The target was a UspA domain-containing protein, a member of the universal stress protein family. The site lay along a strand running from E87 to E92 and the helices beside it, a surface that mixes charged side chains with small nonpolar ones.

Target sequence: MVSEIEYKRKFLVVIDETEECDRALTFAAFRTKRTGGTVVLMSVVAQPEFIGMGVEDVLRAEAVEEAERNLDMRLARVREIGDVRAESVIREGNGAEQIEDVIARDKDIAILVLAASKSPEGPGPLVTHFAARANVLPIPLTIVPGRMSDEEIIAIC

The starting binder, a 66-residue miniprotein: HELIVMVRFDSMDERYRLSRAITRVANHELGYAKRGPEFRKIDGQRYFTLYFGPATGAEQRAIRAQ

Structure prediction before any mutation:
Amino acid sequence: MVSEIEYKRKFLVVIDETEECDRALTFAAFRTKRTGGTVVLMSVVAQPEFIGMGVEDVLRAEAVEEAERNLDMRLARVREIGDVRAESVIREGNGAEQIEDVIARDKDIAILVLAASKSPEGPGPLVTHFAARANVLPIPLTIVPGRMSDEEIIAIC
Amino acid sequence: HELIVMVRFDSMDERYRLSRAITRVANHELGYAKRGPEFRKIDGQRYFTLYFGPATGAEQRAIRAQ
């Protein structure tokens, strides 16, 4: 039982269009390399508005395919690190709501890992959302500064 | 009462056709509305998962209009 728990411990990493998301990915991958768990790479695509004549289904398919390509690139990078199990998941809808739902449904997810934006306007909408709701999040939240280098991140893993 | 359907698939055409067929059955035979799909990749294999729950009144009207 205990050995299986160690194999099932998962780090949930959110992948979006920003360069900074790779800070969170690097942190989770190298932590997982030490623990033997799994990195779950998650993207959330927006649901298209109703347009009619099947157009929204085409837009949804294209958005999912783009997200799949972005996740596949990151999965390949994780495999190059070696000794890290990785999975991907794509959800449709509101980003924060879908992340909360994935955490609720997969009890092996032990930590949510986000990267903070480098923008002077703030750390980003997901960091803002989850930091403000940390009192109700059922798992720890890790926020990786977007300015950290790979070397700096690996040094603390 | 939630219905969860997880299906391994090989192509996006296959995913699209199967998702529509399963949703049609859930909607019209069971009275269940779709809550949201997900796509997963585990060990190089592609899966989609459909979540369904009992349709609300608004959802029932939308299904009937199809």
């Amino acid at each position: 039982m205990v050995s299986e728990i160690e194999y099932k411990r998962k780090f949930l990493v959110v992948i979006d269009e920003t360069e900074e998301c790779d800070r969170a990915l690097t942190f989770a991958a190298f932590r997982t390399k030490r623990t033997g768990g799994t990195v779950v790479l998650m993207s959330v695509v927006a649901q298209p508005e109703f347009i009619g004549m099947g157009v929204e289904d085409v837009l949804r398919a294209e958005a999912v395919e783009e997200a799949e390509r972005n996740l596949d690139m990151r999965l390949a990078r994780v495999r190059e690190i070696g000794d890290v199990r990785a999975e991907s998941v794509i959800r449709e809808g509101n980003g924060a709501e879908q992340i909360e739902d994935v955490i609720a449904r997969d009890k092996d997810i032990a930590i949510l890992v986000l990267a903070a934006s480098k923008s002077p306007e703030g750390p980003g909408p997901l960091v803002t959302h989850f930091a403000a709701r940390a009192n109700v999040l059922p798992i720890p939240l890790t926020i990786v500064p977007g300015r950290m280098s790979d070397e700096e991140i690996i040094a603390i893993c | 009462h939630e219905l969860i359907v997880m299906v391994r698939f090989d192509s996006m055409d296959e995913r699209y056709r199967l998702s529509r067929a399963i949703t049609r059955v859930a909607n019209h035979e069971l009275g269940y509305a779709k809550r949201g799909p997900e796509f997963r990749k585990i060990d190089g294999q592609r899966y989609f998962t459909l979540y369904f729950g009992p349709a609300t009144g608004a959802e029932q009207r939308a299904i009937r209009a199809q």

Every structure here was predicted, and every binding outcome was inferred from those models rather than measured.

In the starting model, the binder's second strand paired with the target strand through backbone hydrogen bonds, from binder F39 to target I90 and from binder K41 to target S88. Each round made one substitution in the running best binder.

## Round 1: Y16E

Y16E, in the binder's first helix, was computed to be about neutral, so the starting design remained the running best. Neither tyrosine nor glutamate held a steady contact with the target. Elsewhere, target E68 traded its salt bridges with binder K41 and R46 for one with R15, and binder F39 shifted from target E68 to V64, with no apparent net benefit.

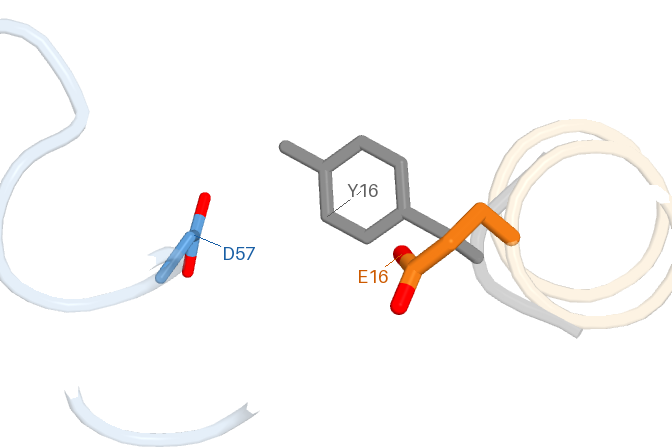
Y16E is shown with target D57, with the old side chain in gray, the new one in orange and the target residue in blue. Each close-up shows one of several predicted models, with close polar atoms joined by dashes; a bond that most other predictions lack is treated as absent in the text.

## Round 2: E2Q

E2Q was computed to be unfavorable. The glutamate, in a loop at the binder's N-terminus, had formed a salt bridge with target R105, and the glutamine variant could not be placed reliably on the target. Glutamine is nearly the same size, which pointed to the lost charge as the cause.

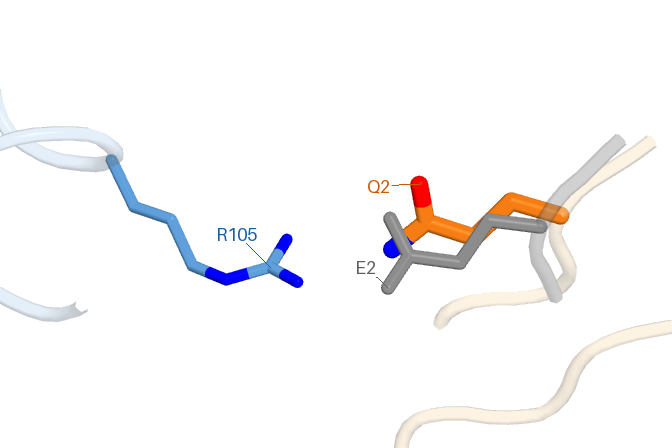
E2Q is shown with target R105.

## Round 3: R40M

On the second strand, R40M was computed to be strongly unfavorable. The arginine had rested against target V89, close to the like charge of R91. Methionine might have eased that repulsion, yet the model no longer settled on a binding mode. The starting contacts did not explain so large a loss.

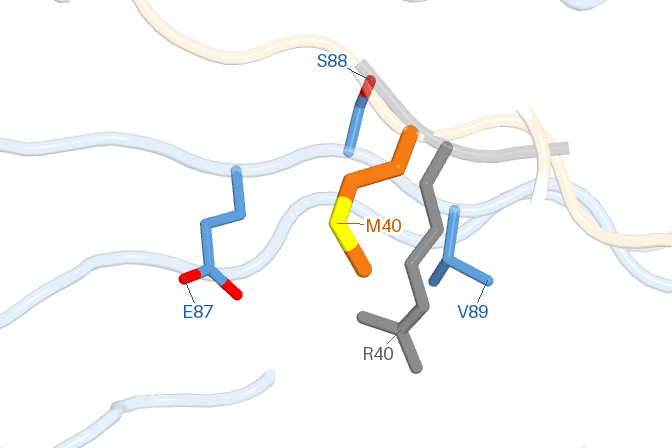
R40M is shown with target E87, S88 and V89.

## Round 4: E38L

The computed effect of E38L was strongly unfavorable. This second-strand glutamate had lain against target V89 and R91 and formed a salt bridge with the latter. With leucine the binder's placement became uncertain, suggesting that nonpolar bulk could not replace the charge pair.

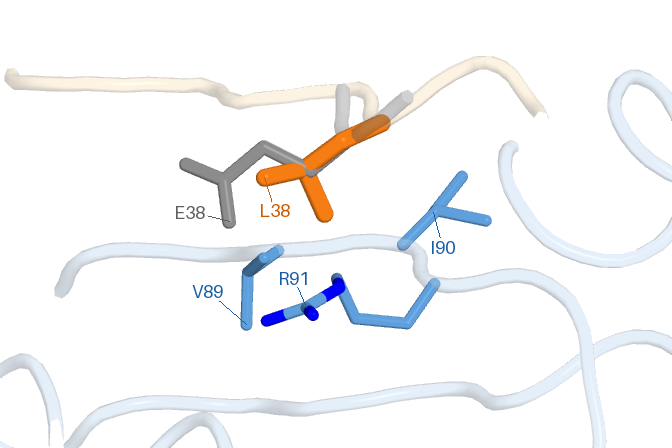
E38L is shown with target V89, I90 and R91.

## Round 5: K41D

K41D was computed to be highly unfavorable. The lysine had reached from the paired strand to E68 and D72 on a target helix, forming salt bridges with both. Aspartate would face those acids with a like charge, a plausible reason why no convincing complex emerged.

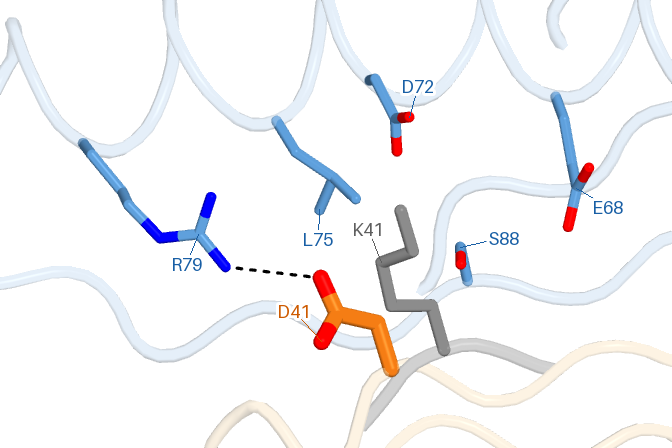
K41D is shown with target E68, D72, L75, R79 and S88.

## Round 6: Y51E

Y51E, on the binder's third strand, was computed to be unfavorable. The tyrosine had leaned on target R105. Glutamate could in principle pair with that arginine, but the variant had no well-defined bound position, so the ring's broad surface probably mattered more than an opposite charge.

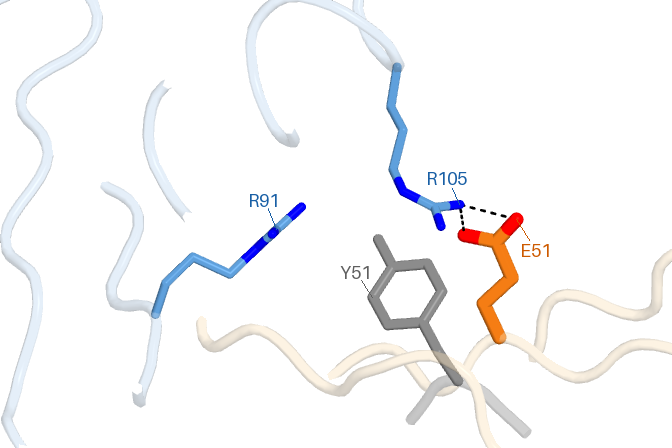
Y51E is shown with target R91 and R105.

## Round 7: K41Y

The computation made K41Y strongly unfavorable. Tyrosine could not reproduce the lysine's salt bridges to target E68 and D72, and the modelled complex was unreliable. Together with K41D, this suggested that the acidic patch preferred a positive, flexible partner.

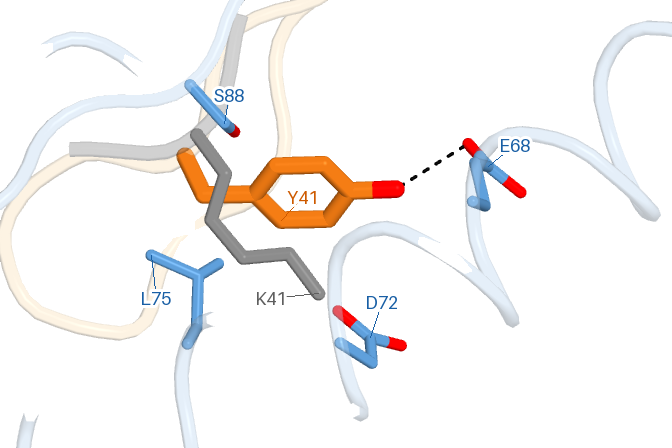
K41Y is shown with target E68, D72, L75 and S88.

## Round 8: R40Y

R40Y was computed to be unfavorable by a wide margin. With a ring replacing the arginine that had touched target V89, the binder found no dependable position. Since methionine had also fared badly, covering the valine seemed to be only part of the arginine's role.

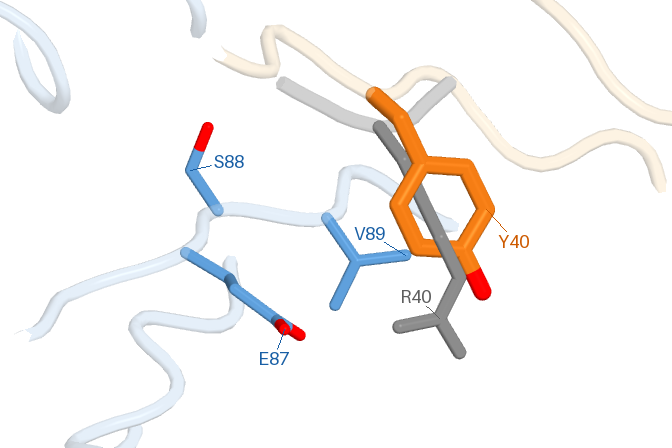
R40Y is shown with target E87, S88 and V89.

## Round 9: R46M

On the third strand, R46M was computed to be strongly unfavorable. The arginine had made a salt bridge with target E68, and with methionine the docking was uncertain. Methionine is also long and flexible, so the missing charge was the likely cause. The starting design was still the running best.

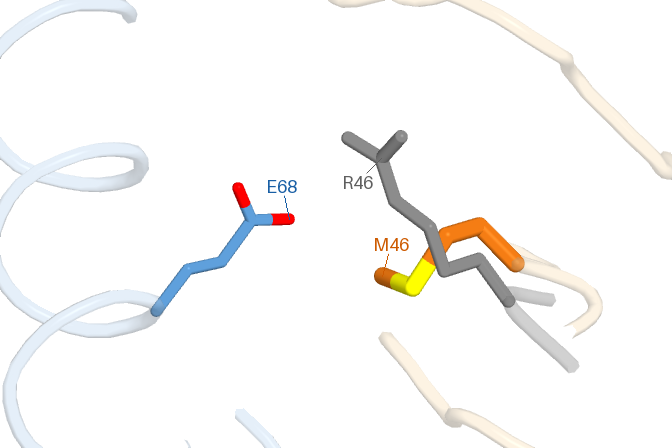
R46M is shown with target E68.

## Round 10: P37I

P37I was computed to be strongly favorable, and the variant became the running best. Both proline and isoleucine sat against target E92, so the difference may have lain in the backbone: proline fits strands poorly, whereas β-branched isoleucine suits them.

Along the same strand, binder R40 left the vicinity of target R91 and gained a salt bridge with E87, though it now approached the like charge of target K10. Binder F39 moved from target E68 to V64, and binder K41 lost its bridge to E68.

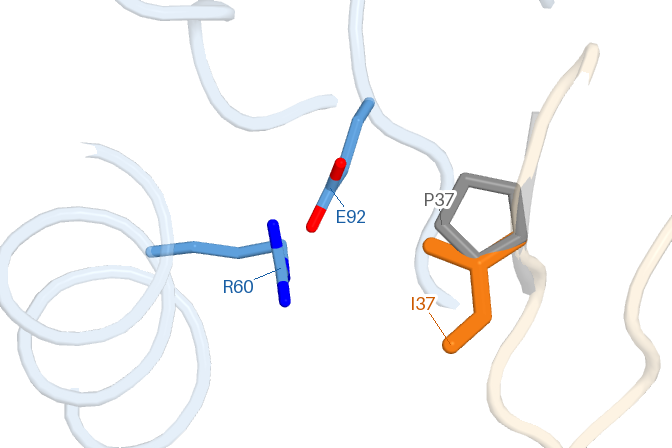
P37I is shown with target R60 and E92.

## Round 11: R15Y

R15Y, in the first helix, was computed to be highly favorable and was carried forward with P37I. In the running best, the arginine had formed a salt bridge with target E68, whereas the tyrosine only grazed target R60. Binder M12 gained contact with target A61, binder R40 moved clear of target K10, and binder F39 lost its packing against target I90 while keeping the backbone hydrogen bond. The helix may have seated better, but the tyrosine's own contacts hardly explained the size of the gain.

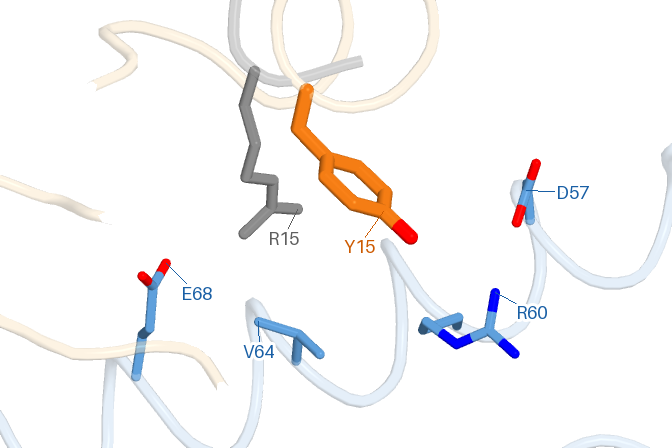
R15Y is shown with target D57, R60, V64 and E68.

## Round 12: R40I

The computed effect of R40I was strongly unfavorable. By now the arginine paired with target E87 as well as lying on V89, while isoleucine merely brushed S88 and V89. Three uncharged replacements had fared badly here, suggesting a need for arginine's charge and reach.

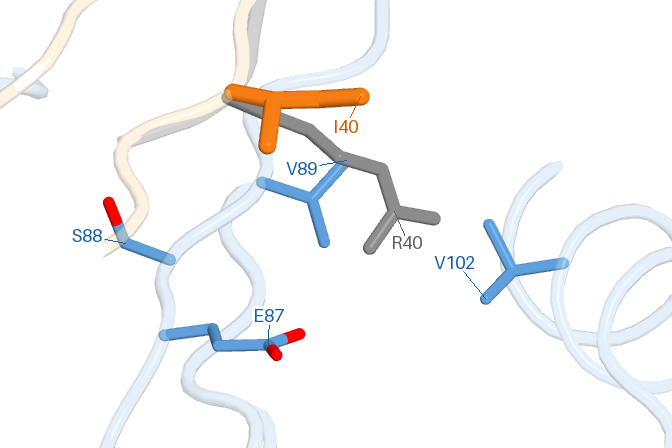
R40I is shown with target E87, S88, V89 and V102.

## Round 13: F39E

F39E was computed to be strongly unfavorable. The phenylalanine had covered target V64. Glutamate kept the backbone hydrogen bond to target I90 and lay against I90 and E68, bringing two negative charges together, while binder I42 lost contact with target E87. Repulsion and the loss of aromatic packing probably both contributed.

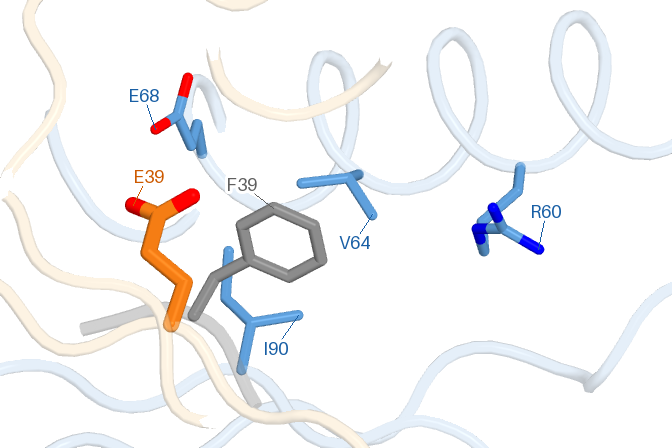
F39E is shown with target R60, V64, E68 and I90.

## Round 14: K41A

Trimming the side chain with K41A was computed to be unfavorable. Alanine preserved the backbone hydrogen bond to target S88 but gave up the salt bridge to D72. With the strand pairing intact, the result argued that the lysine side chain contributed in its own right.

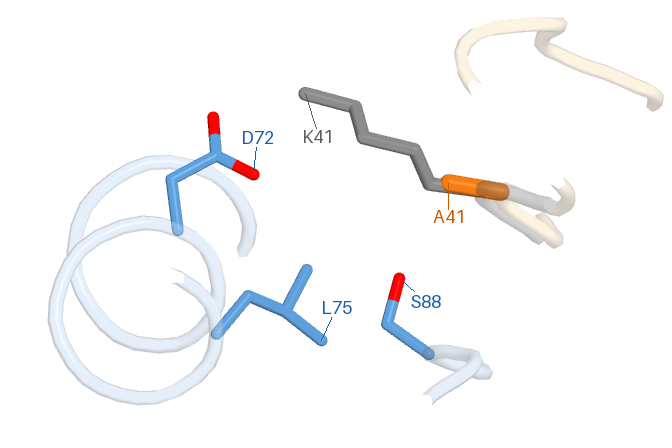
K41A is shown with target D72, L75 and S88.

## Round 15: Y16I

Y16I was computed to be favorable and joined P37I and R15Y in the running best. The tyrosine had by this stage come to rest on target D57, and isoleucine touched both D57 and V58. Binder Y15 gained a hydrogen bond to target R60 and contact with A61, and binder R20 gained a hydrogen bond to the backbone of target G54. A compact nonpolar side chain may have let the helices fit more closely, something glutamate had not offered in the starting design.

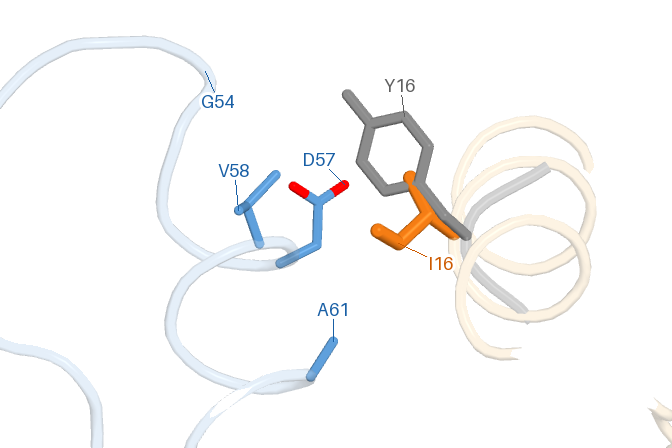
Y16I is shown with target G54, D57, V58 and A61.

## Round 16: E2Y

E2Y was computed to be unfavorable and was not kept. Tyrosine still reached target R105, but through a hydrogen bond in place of the salt bridge. As with glutamine, a neutral polar group appeared to be a poorer partner than a carboxylate.

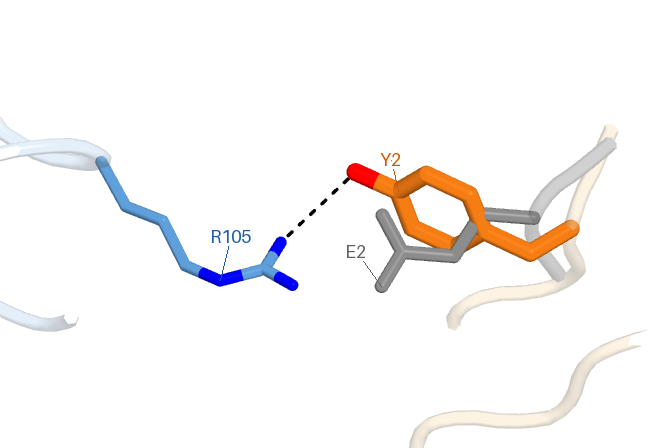
E2Y is shown with target R105.

## The best design and what the target wanted

The overall best design carried R15Y, Y16I and P37I. It was computed to be far more favorable than the start, and its interface was predicted with confidence.

Final sequence: HELIVMVRFDSMDEYIRLSRAITRVANHELGYAKRGIEFRKIDGQRYFTLYFGPATGAEQRAIRAQ

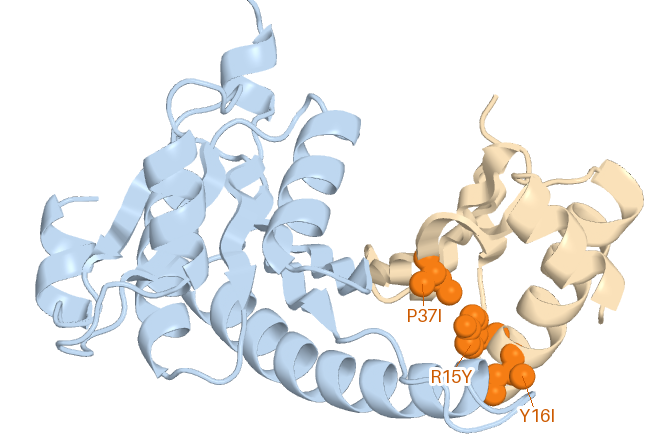
The final complex is shown with the target in pale blue, the binder in pale orange and the side chains that differ from the start as orange spheres.

The predictions favored a binder strand paired with target S88 and I90, carrying a strand-friendly isoleucine at binder position 37 and phenylalanine at 39 over target V64. Around it they favored complementary charges: acids at binder positions 2 and 38 for target R105 and R91, and long basic side chains at 40, 41 and 46 for target E87, D72 and E68, respectively. Binder Y51 added an aromatic surface against target R105. On the binder's helix, they favored tyrosine at 15 and isoleucine at 16, which together with M12 and R20 met the target between G54 and E65.

The predictions disfavored proline at binder position 37, acids at 39, 41 or 51, and uncharged replacements at 2, 38, 40, 41 or 46. Not every modelled salt bridge was worth keeping, however, since position 15 did far better with tyrosine than with an arginine paired to target E68.